# Designing a nanobody against a C40 family peptidase

The target is a C40 family peptidase from the Terrabacteria group.

Target sequence: MSVATAYLGTPYVWGGAAPGGFDCSGLVQYVYAQLGIRLPRVDTAQRAAGVEVSALDARPGDLVWKPGHIGIYIGGGRMIHAPKPGDVVKIASVDAVGMTTFVRVG

Starting nanobody, numbered sequentially: QVKLEESGGGLVQAGGSLRLSCAASGRTFSINIMGWFRQTPGKERELVAAIILEFDRTHYADSVKGRFTISRDNAKSTVYLQMNSLKPEDTAVYYCAADDELTDEWYWGPGTQVTVSS

In silico complex, binder last:
Amino acid sequence: MSVATAYLGTPYVWGGAAPGGFDCSGLVQYVYAQLGIRLPRVDTAQRAAGVEVSALDARPGDLVWKPGHIGIYIGGGRMIHAPKPGDVVKIASVDAVGMTTFVRVG
Amino acid sequence: QVKLEESGGGLVQAGGSLRLSCAASGRTFSINIMGWFRQTPGKERELVAAIILEFDRTHYADSVKGRFTISRDNAKSTVYLQMNSLKPEDTAVYYCAADDELTDEWYWGPGTQVTVSS
């Protein structure tokens, strides 16, 4: 069972990194902390914390990133992310959001 | 390509109840969130309640917890918002909203006025 799905519907809060409100990198950091993996707070550092993998090799749990945004890949071209103010943690297509880079941590 | 139609708004006394309905039609197969936002003049829309259809999981704004309940019918094409113990601060235009996970687009209904008075 994916830890990230527990937070679907949680409001986006700029600077948020805990239940009650997340920004994009705060959600990633919190979810991975539940798995025992410490990640940096900022999306570019999170991208740098792992190894880039191709879209063909991407697996559920990998991070998916574009400059300024990051989410958690769940397979099938889908991710969970905290998108922007006024929105909620939700599932979205990686292509529709324009994500560019898959990263494997750990 | 998705159409949302709200109903059930109106004028009600403080402490009263209303039930909003929202019917979705069109290409709804990739809609994974339906819910309600509200807006007062001069302010941004705020989330009131949402249901994540894939997991049947609900989420509520703190200001409405315990008073409002979101639900859906068995066909998953209509959602309801039961609003109990209404307060004057609940006065707003309520918009049904649906999120399409394949296109990354929110769809919005035209809105229904809810007015809570003494």

The structures and binding effects here are a model's presumably reasonable guesses, and none has been measured.

## The CDR loops

Q: The starting nanobody, the first parent, has no reliable pose and so no contacts to cite. What does I52→V/R57→Y/D99→L/D104→N do?

A: Predicted affinity is lower. The variant has no reliable pose either, so contacts offer no explanation.

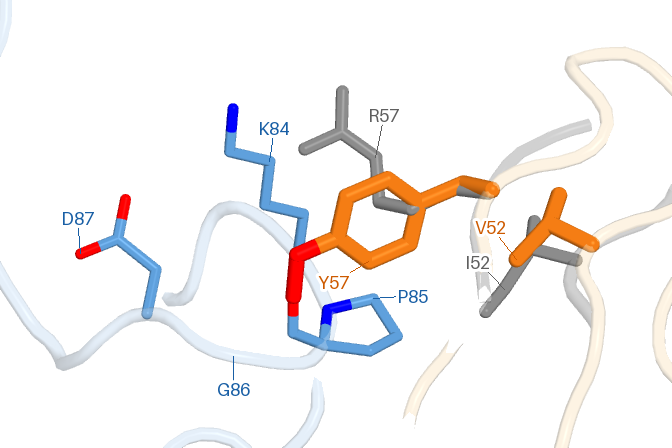
R57→Y and I52→V near target K84 and D87, with the parent overlaid on the variant's pose, old side chains gray, new ones orange and target residues blue. These views use one predicted model apiece and draw its polar contacts as dashes; a bond that most other predictions lack is treated as absent in the text.

Q: What about N32→D/F55→N/R57→K/E101→R in the same unplaced parent?

A: Computed binding goes down. Again no dependable pose emerges to show why.

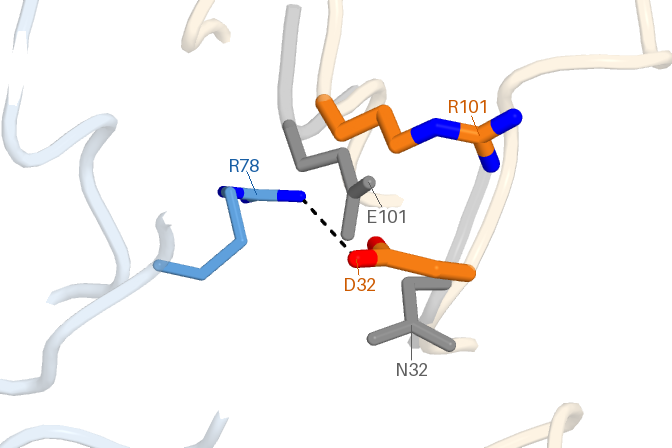
E101→R and N32→D near target R78, with the parent overlaid on the variant's pose.

Q: How does I33→M/D99→N, in CDR1 and CDR3, fare from that start?

A: Predicted affinity is much higher, and this variant becomes the parent. It has a defined pose, with M33 and N99 lying against target K90 and N99 hydrogen-bonding to it. Methionine plausibly suits the lysine's hydrocarbon stem and asparagine its polar tip, though neither mutation is tested alone.

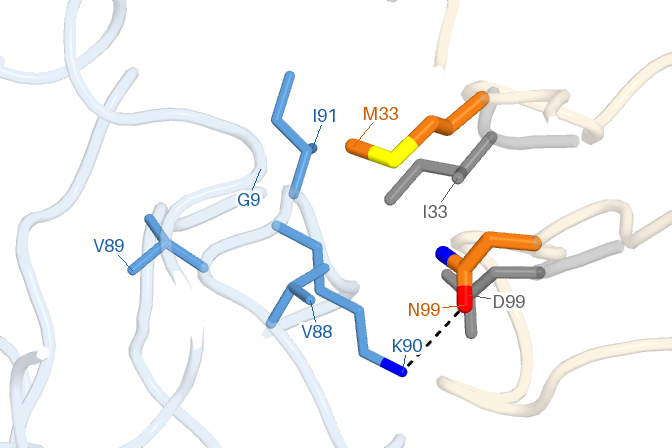
D99→N and I33→M beside target V88, V89, K90 and I91.

## Around target K90

Q: In CDR2, F55 rests on target T5 and L8. In CDR3, D104 hydrogen-bonds to target H81 and the K90 backbone, forms a salt bridge with K90, and touches A92 and V97. What follows from F55→M/D104→G?

A: Computed binding goes down sharply, and the pose becomes uncertain. Glycine has no side chain to pair with the lysine and methionine lacks a flat ring, so either loss could be responsible.

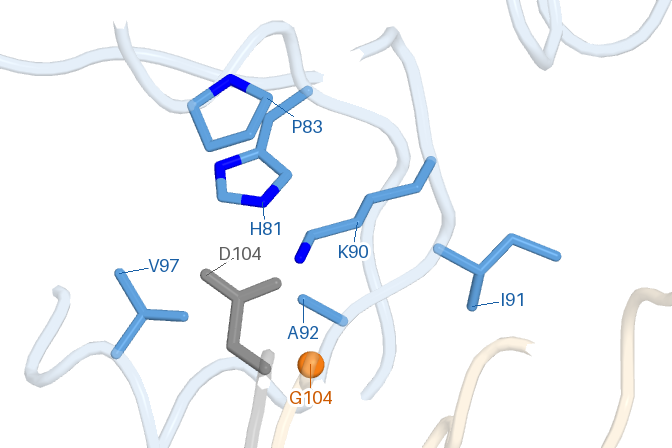
D104→G among target H81, K90, A92 and V97.

Q: N32 hydrogen-bonds to the target's I91 backbone, R57 to its T5 and N99 to its K90, while T103 grazes its A96. What does N32→S/R57→L/N99→L/T103→I do?

A: Predicted affinity is far lower. Those hydrogen bonds vanish, as do D104's to target H81 and the K90 backbone, and F55 leaves target L8. L99 still lies against K90, but leucine cannot hydrogen-bond to it. Losing so many polar links together probably loosens the interface.

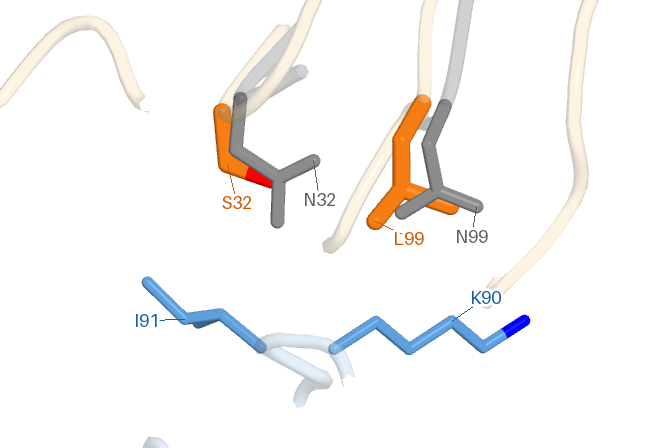
N99→L and N32→S beside target K90 and I91.

Q: Flanking D104 and its bonds to target H81 and K90, T103 brushes target A96, E105 brushes K90, and W106 hydrogen-bonds to D87. How does T103→V/D104→T/E105→D/W106→F fare?

A: Computed binding goes down a long way. T104 keeps only the contact with target V97, and F106 touches D87 but lacks tryptophan's hydrogen-bonding NH. D105 gains a salt bridge with target K84 while approaching the like-charged D87. The new bridge apparently cannot replace the lost bonds.

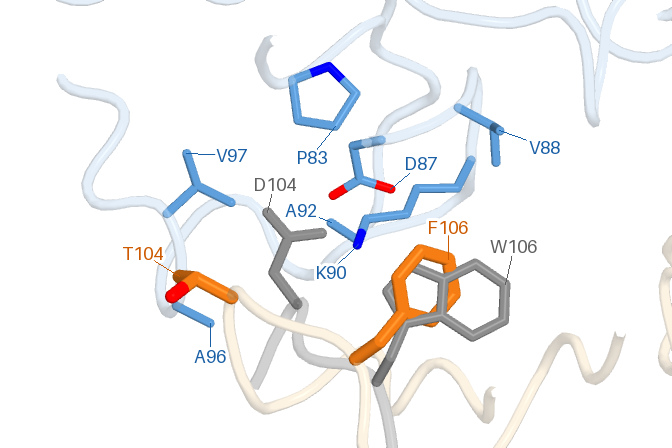
D104→T and W106→F near target D87, K90 and V97.

## The target's L8 and I91 surfaces

Q: F55 covers target T5 and L8, and R57 hydrogen-bonds to T5. E101 pairs with target R78, touches I91 and bonds backbone to backbone with S93, while L102 skims S93 and A96. What comes of F55→Y/R57→L/E101→Y/L102→S?

A: Predicted affinity is higher, making this the new parent. Y55 additionally reaches target M1 and I91, and Y101 lies on R78 and I91 with the backbone bond intact. L57 and S102 make only glancing contact. Broader aromatic packing may outweigh the lost salt bridge and the hydrogen bonds lost from positions 32 and 57.

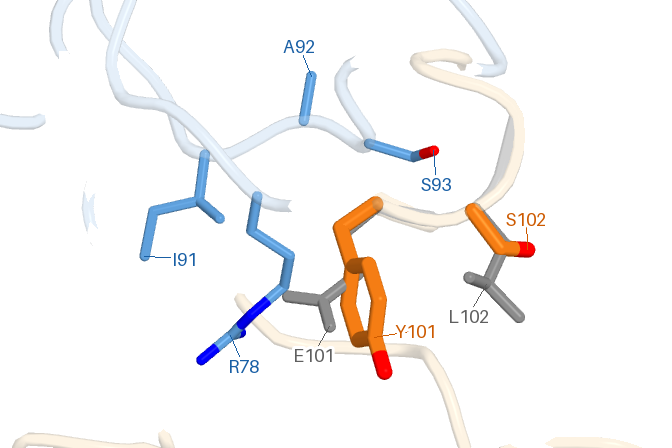
E101→Y and L102→S beside target R78, I91, A92 and S93.

Q: I52 sits against target L8, and D104 still engages target H81 and K90. What happens with the conservative pair I52→V/D104→E?

A: Computed binding goes down steeply. V52 still touches L8, and E104 keeps the H81 bond and the salt bridge. However, it loses the bond to the K90 backbone and comes close to target D87. The extra methylene may carry the negative charge into repulsion, though the smaller valine could also contribute.

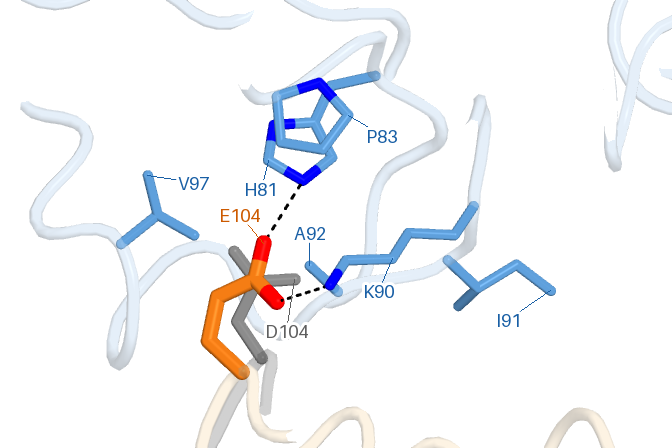
D104→E among target H81, K90, A92 and V97.

Q: I52 touches target L8, H59 hydrogen-bonds to the backbone of target L8 and G9, and both N99 and D104 meet target K90. What does I52→F/H59→W/N99→Y/D104→F give?

A: Much lower predicted affinity, with no trustworthy pose. These larger rings may crowd the interface, and phenylalanine cannot make aspartate's polar bonds.

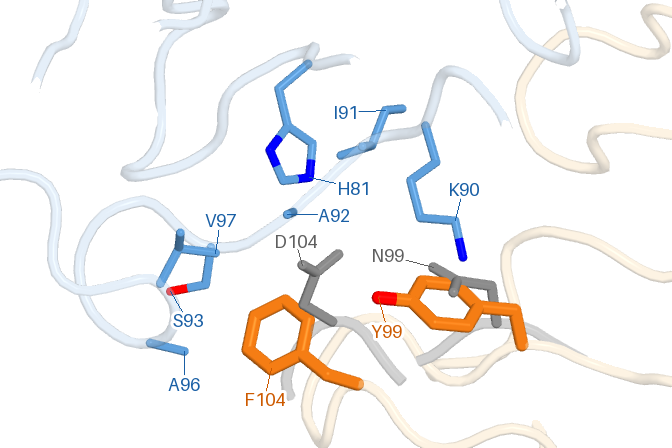
D104→F and N99→Y near target H81, K90 and I91.

Q: Y55 spans target M1, T5, L8 and I91, and Y101 covers target R78 and I91, while S102 and T103 skim target A96. How does Y55→M/Y101→L/S102→G/T103→Y fare?

A: Computed binding goes down heavily, and the model cannot place the nanobody with confidence. Removing both packing rings is a likely cause, and glycine may also slacken CDR3.

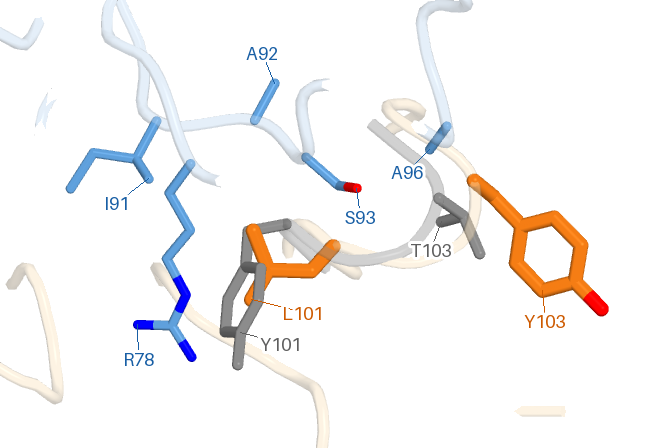
Y101→L and T103→Y near target R78, I91, S93 and A96.

Q: With I52 and Y55 on target L8, N99 on K90 and Y101 on R78 and I91, what does I52→D/Y55→L/N99→D/Y101→L do?

A: Predicted affinity is far lower, and no reliable pose remains. Besides losing both rings, the variant puts a charge where isoleucine met a leucine, which is probably costly to bury.

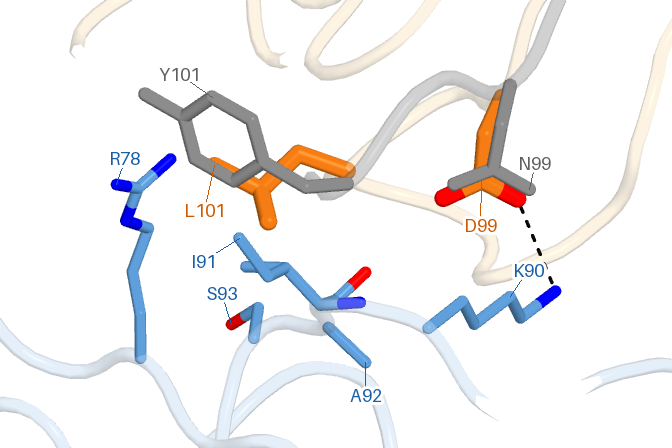
Y101→L and N99→D near target R78, K90 and I91.

Q: N32 grazes target I91, Y55 covers the patch around L8, H59 bonds to the L8 and G9 backbone, and W106 bonds to D87. What results from N32→L/Y55→M/H59→M/W106→Y?

A: Computed binding goes down greatly, leaving the pose unresolved. Methionine cannot reproduce histidine's hydrogen bonds or tyrosine's flat face, which may explain the drop.

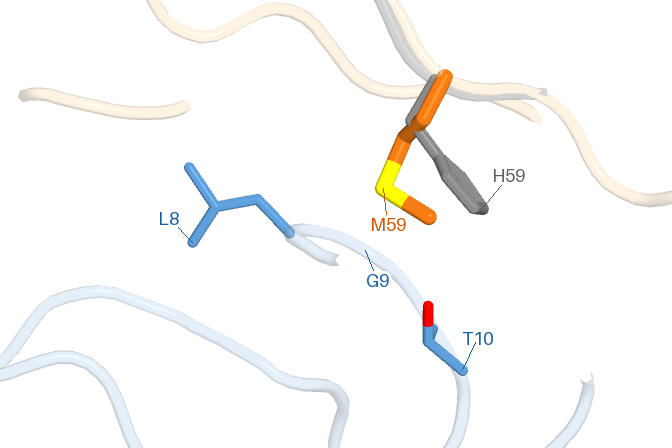
H59→M beside target L8, G9 and T10, with the variant overlaid on the parent's pose.

## CDR1 and the middle of CDR3

Q: N32 only brushes target I91, as T103 does target A96. What is the effect of N32→S/T103→I?

A: Predicted affinity is about the same, so the parent stays. S32 settles against I91, I103 remains peripheral, and M33 and Y101 gain packing on target K90 and A92. Meanwhile Y55 leaves I91, N99 eases off K90, and D104 loses its bond to target H81. Gains and losses seem to cancel.

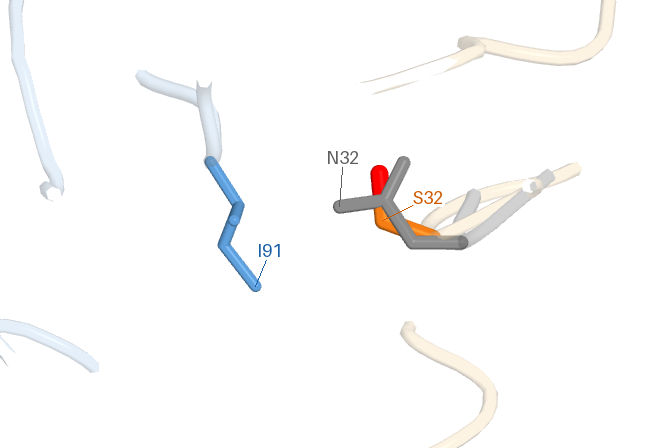
N32→S beside target I91.

Q: H59 bonds to the target backbone at L8 and G9, S102 and T103 skim target A96, and D104 holds H81 and K90. What about H59→Q/S102→L/T103→I/D104→Y?

A: Computed binding goes down substantially. Q59 bonds to the target's A6 backbone instead, L102 stays marginal and I103 has no stable contact. Y104 lies against target H81, P83, K90 and V97 without aspartate's polar bonds, suggesting that packing is a poor substitute here.

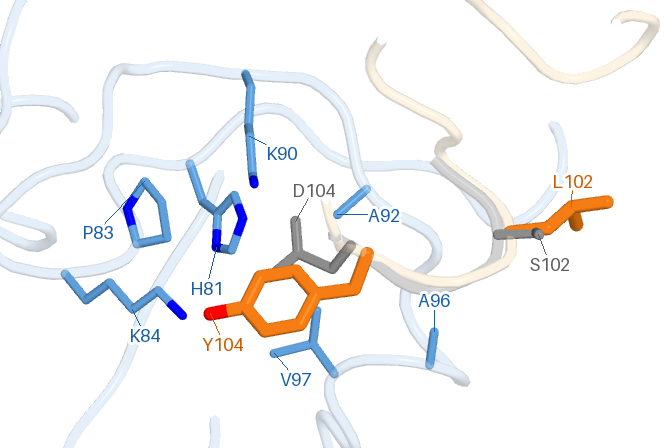
D104→Y and S102→L near target H81, P83, K90 and V97.

Q: F29 has no stable target contact, while N32, T103 and E105 graze target I91, A96 and K90, respectively. How does F29→S/N32→S/T103→I/E105→D fare?

A: Predicted affinity is higher, and the variant takes over as parent. Packing shifts much as with N32→S/T103→I, but D104 keeps its bond to target H81 and loses the one to the K90 backbone. Since that pair alone was neutral, the gain appears to need F29→S, E105→D or both. S29 makes no stable contact and D105 only a faint one, so the effect may be indirect.

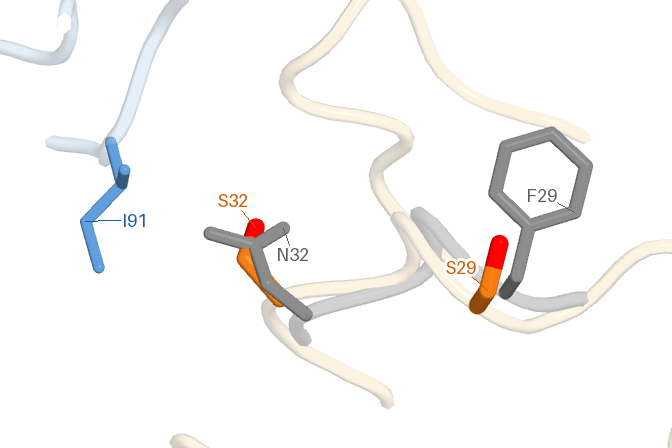
N32→S and F29→S, with target I91.

## The tyrosines and their neighbors

Q: Y101 lies on target R78, I91 and A92. L57 brushes target M1 and T5, N99 brushes K90 and I91, and S102 brushes S93 and A96. What does L57→K/N99→A/Y101→E/S102→L do?

A: Computed binding goes down by a wide margin. Yet E101 keeps the packing contacts and restores the R78 salt bridge, W106 gains contact with target V88 and K90, and the other mutated residues stay peripheral. The contacts do not explain the drop.

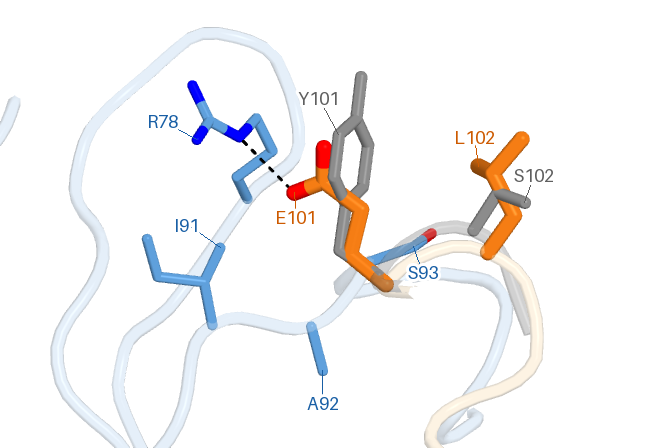
Y101→E and S102→L beside target R78, I91, A92 and S93.

Q: S32 rests on target I91, I52 on L8 and Y55 on T5 and L8, while I103 grazes A96. What follows from S32→T/I52→Y/Y55→F/I103→L?

A: Predicted affinity is much lower, although Y52 adds hydrogen bonds to the target's L8 and G9 backbone and F55 reaches I91. L103 stays marginal, T32 draws back from I91, and M33 loses its packing on target K90. A bulky residue at 52 may displace CDR1, but it is not tested alone.

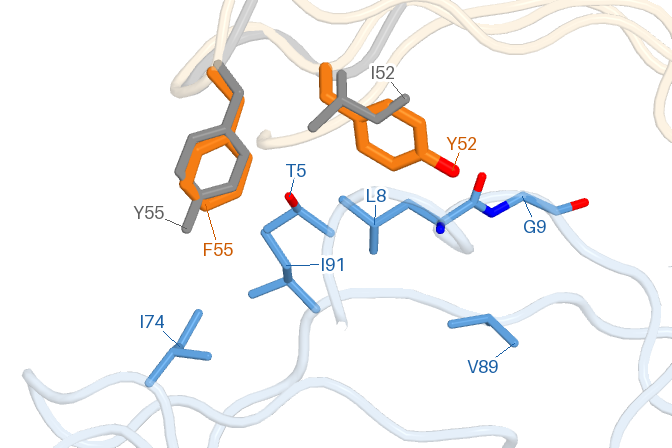
Y55→F and I52→Y near target T5, L8, G9 and I91.

Q: I52 and Y55 share target L8, N99 skims K90 and I91, and Y101 covers R78, I91 and A92. What does I52→F/Y55→F/N99→R/Y101→R give?

A: Computed binding goes down sharply, with no dependable pose. The arginines would face target K90 and R78, so repulsion is plausible, as is crowding at 52.

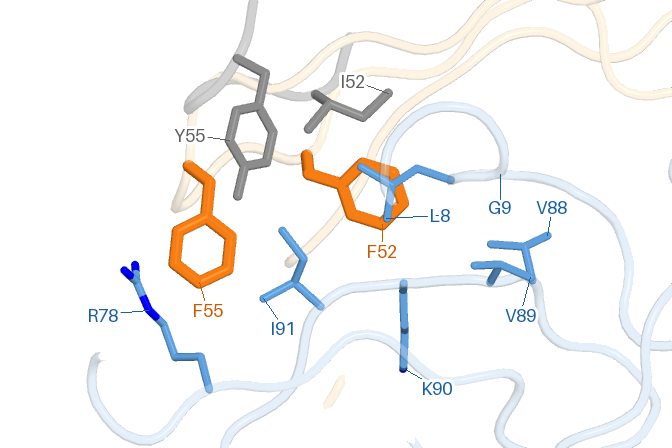
I52→F and Y55→F near target L8, G9 and I91.

## The interface as a whole

The best design combines I33→M/D99→N, F55→Y/R57→L/E101→Y/L102→S and F29→S/N32→S/T103→I/E105→D. Its modelled interface is confident, and its predicted affinity is far higher than the starting nanobody's.

Final sequence: QVKLEESGGGLVQAGGSLRLSCAASGRTSSISMMGWFRQTPGKERELVAAIILEYDLTHYADSVKGRFTISRDNAKSTVYLQMNSLKPEDTAVYYCAANDYSIDDWYWGPGTQVTVSS

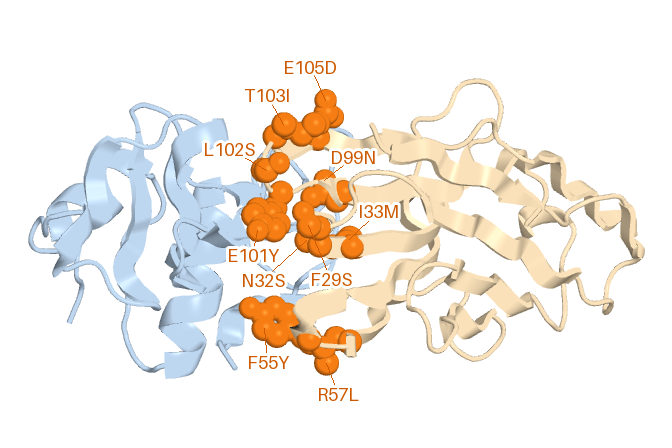
The final complex, with the target pale blue, the nanobody pale orange and side chains that differ from the start as orange spheres.

Because mutations always come in groups, single-position preferences are inferences. Around target K90, the predictions favor a short acid, D104, which pairs with the lysine and hydrogen-bonds to target H81. They also favor a flexible M33 against K90, a neutral N99 nearby, and W106 donating a hydrogen bond to target D87.

The target's T5, L8 and G9 patch suits an aromatic Y55, a medium-sized hydrophobic I52 and a backbone-bonding H59, with framework L47 resting on target G9 and V88. Around target R78 and I91, the predictions favor the Y101 ring, a small S32 and an acidic E54, while Y101's backbone bonds to target S93.

The predictions argue against replacing D104, even with glutamate, and against nonaromatic residues at 55. They also disfavor bulk or charge at 52, giving up H59 or W106, and arginines facing the target's K90 and R78.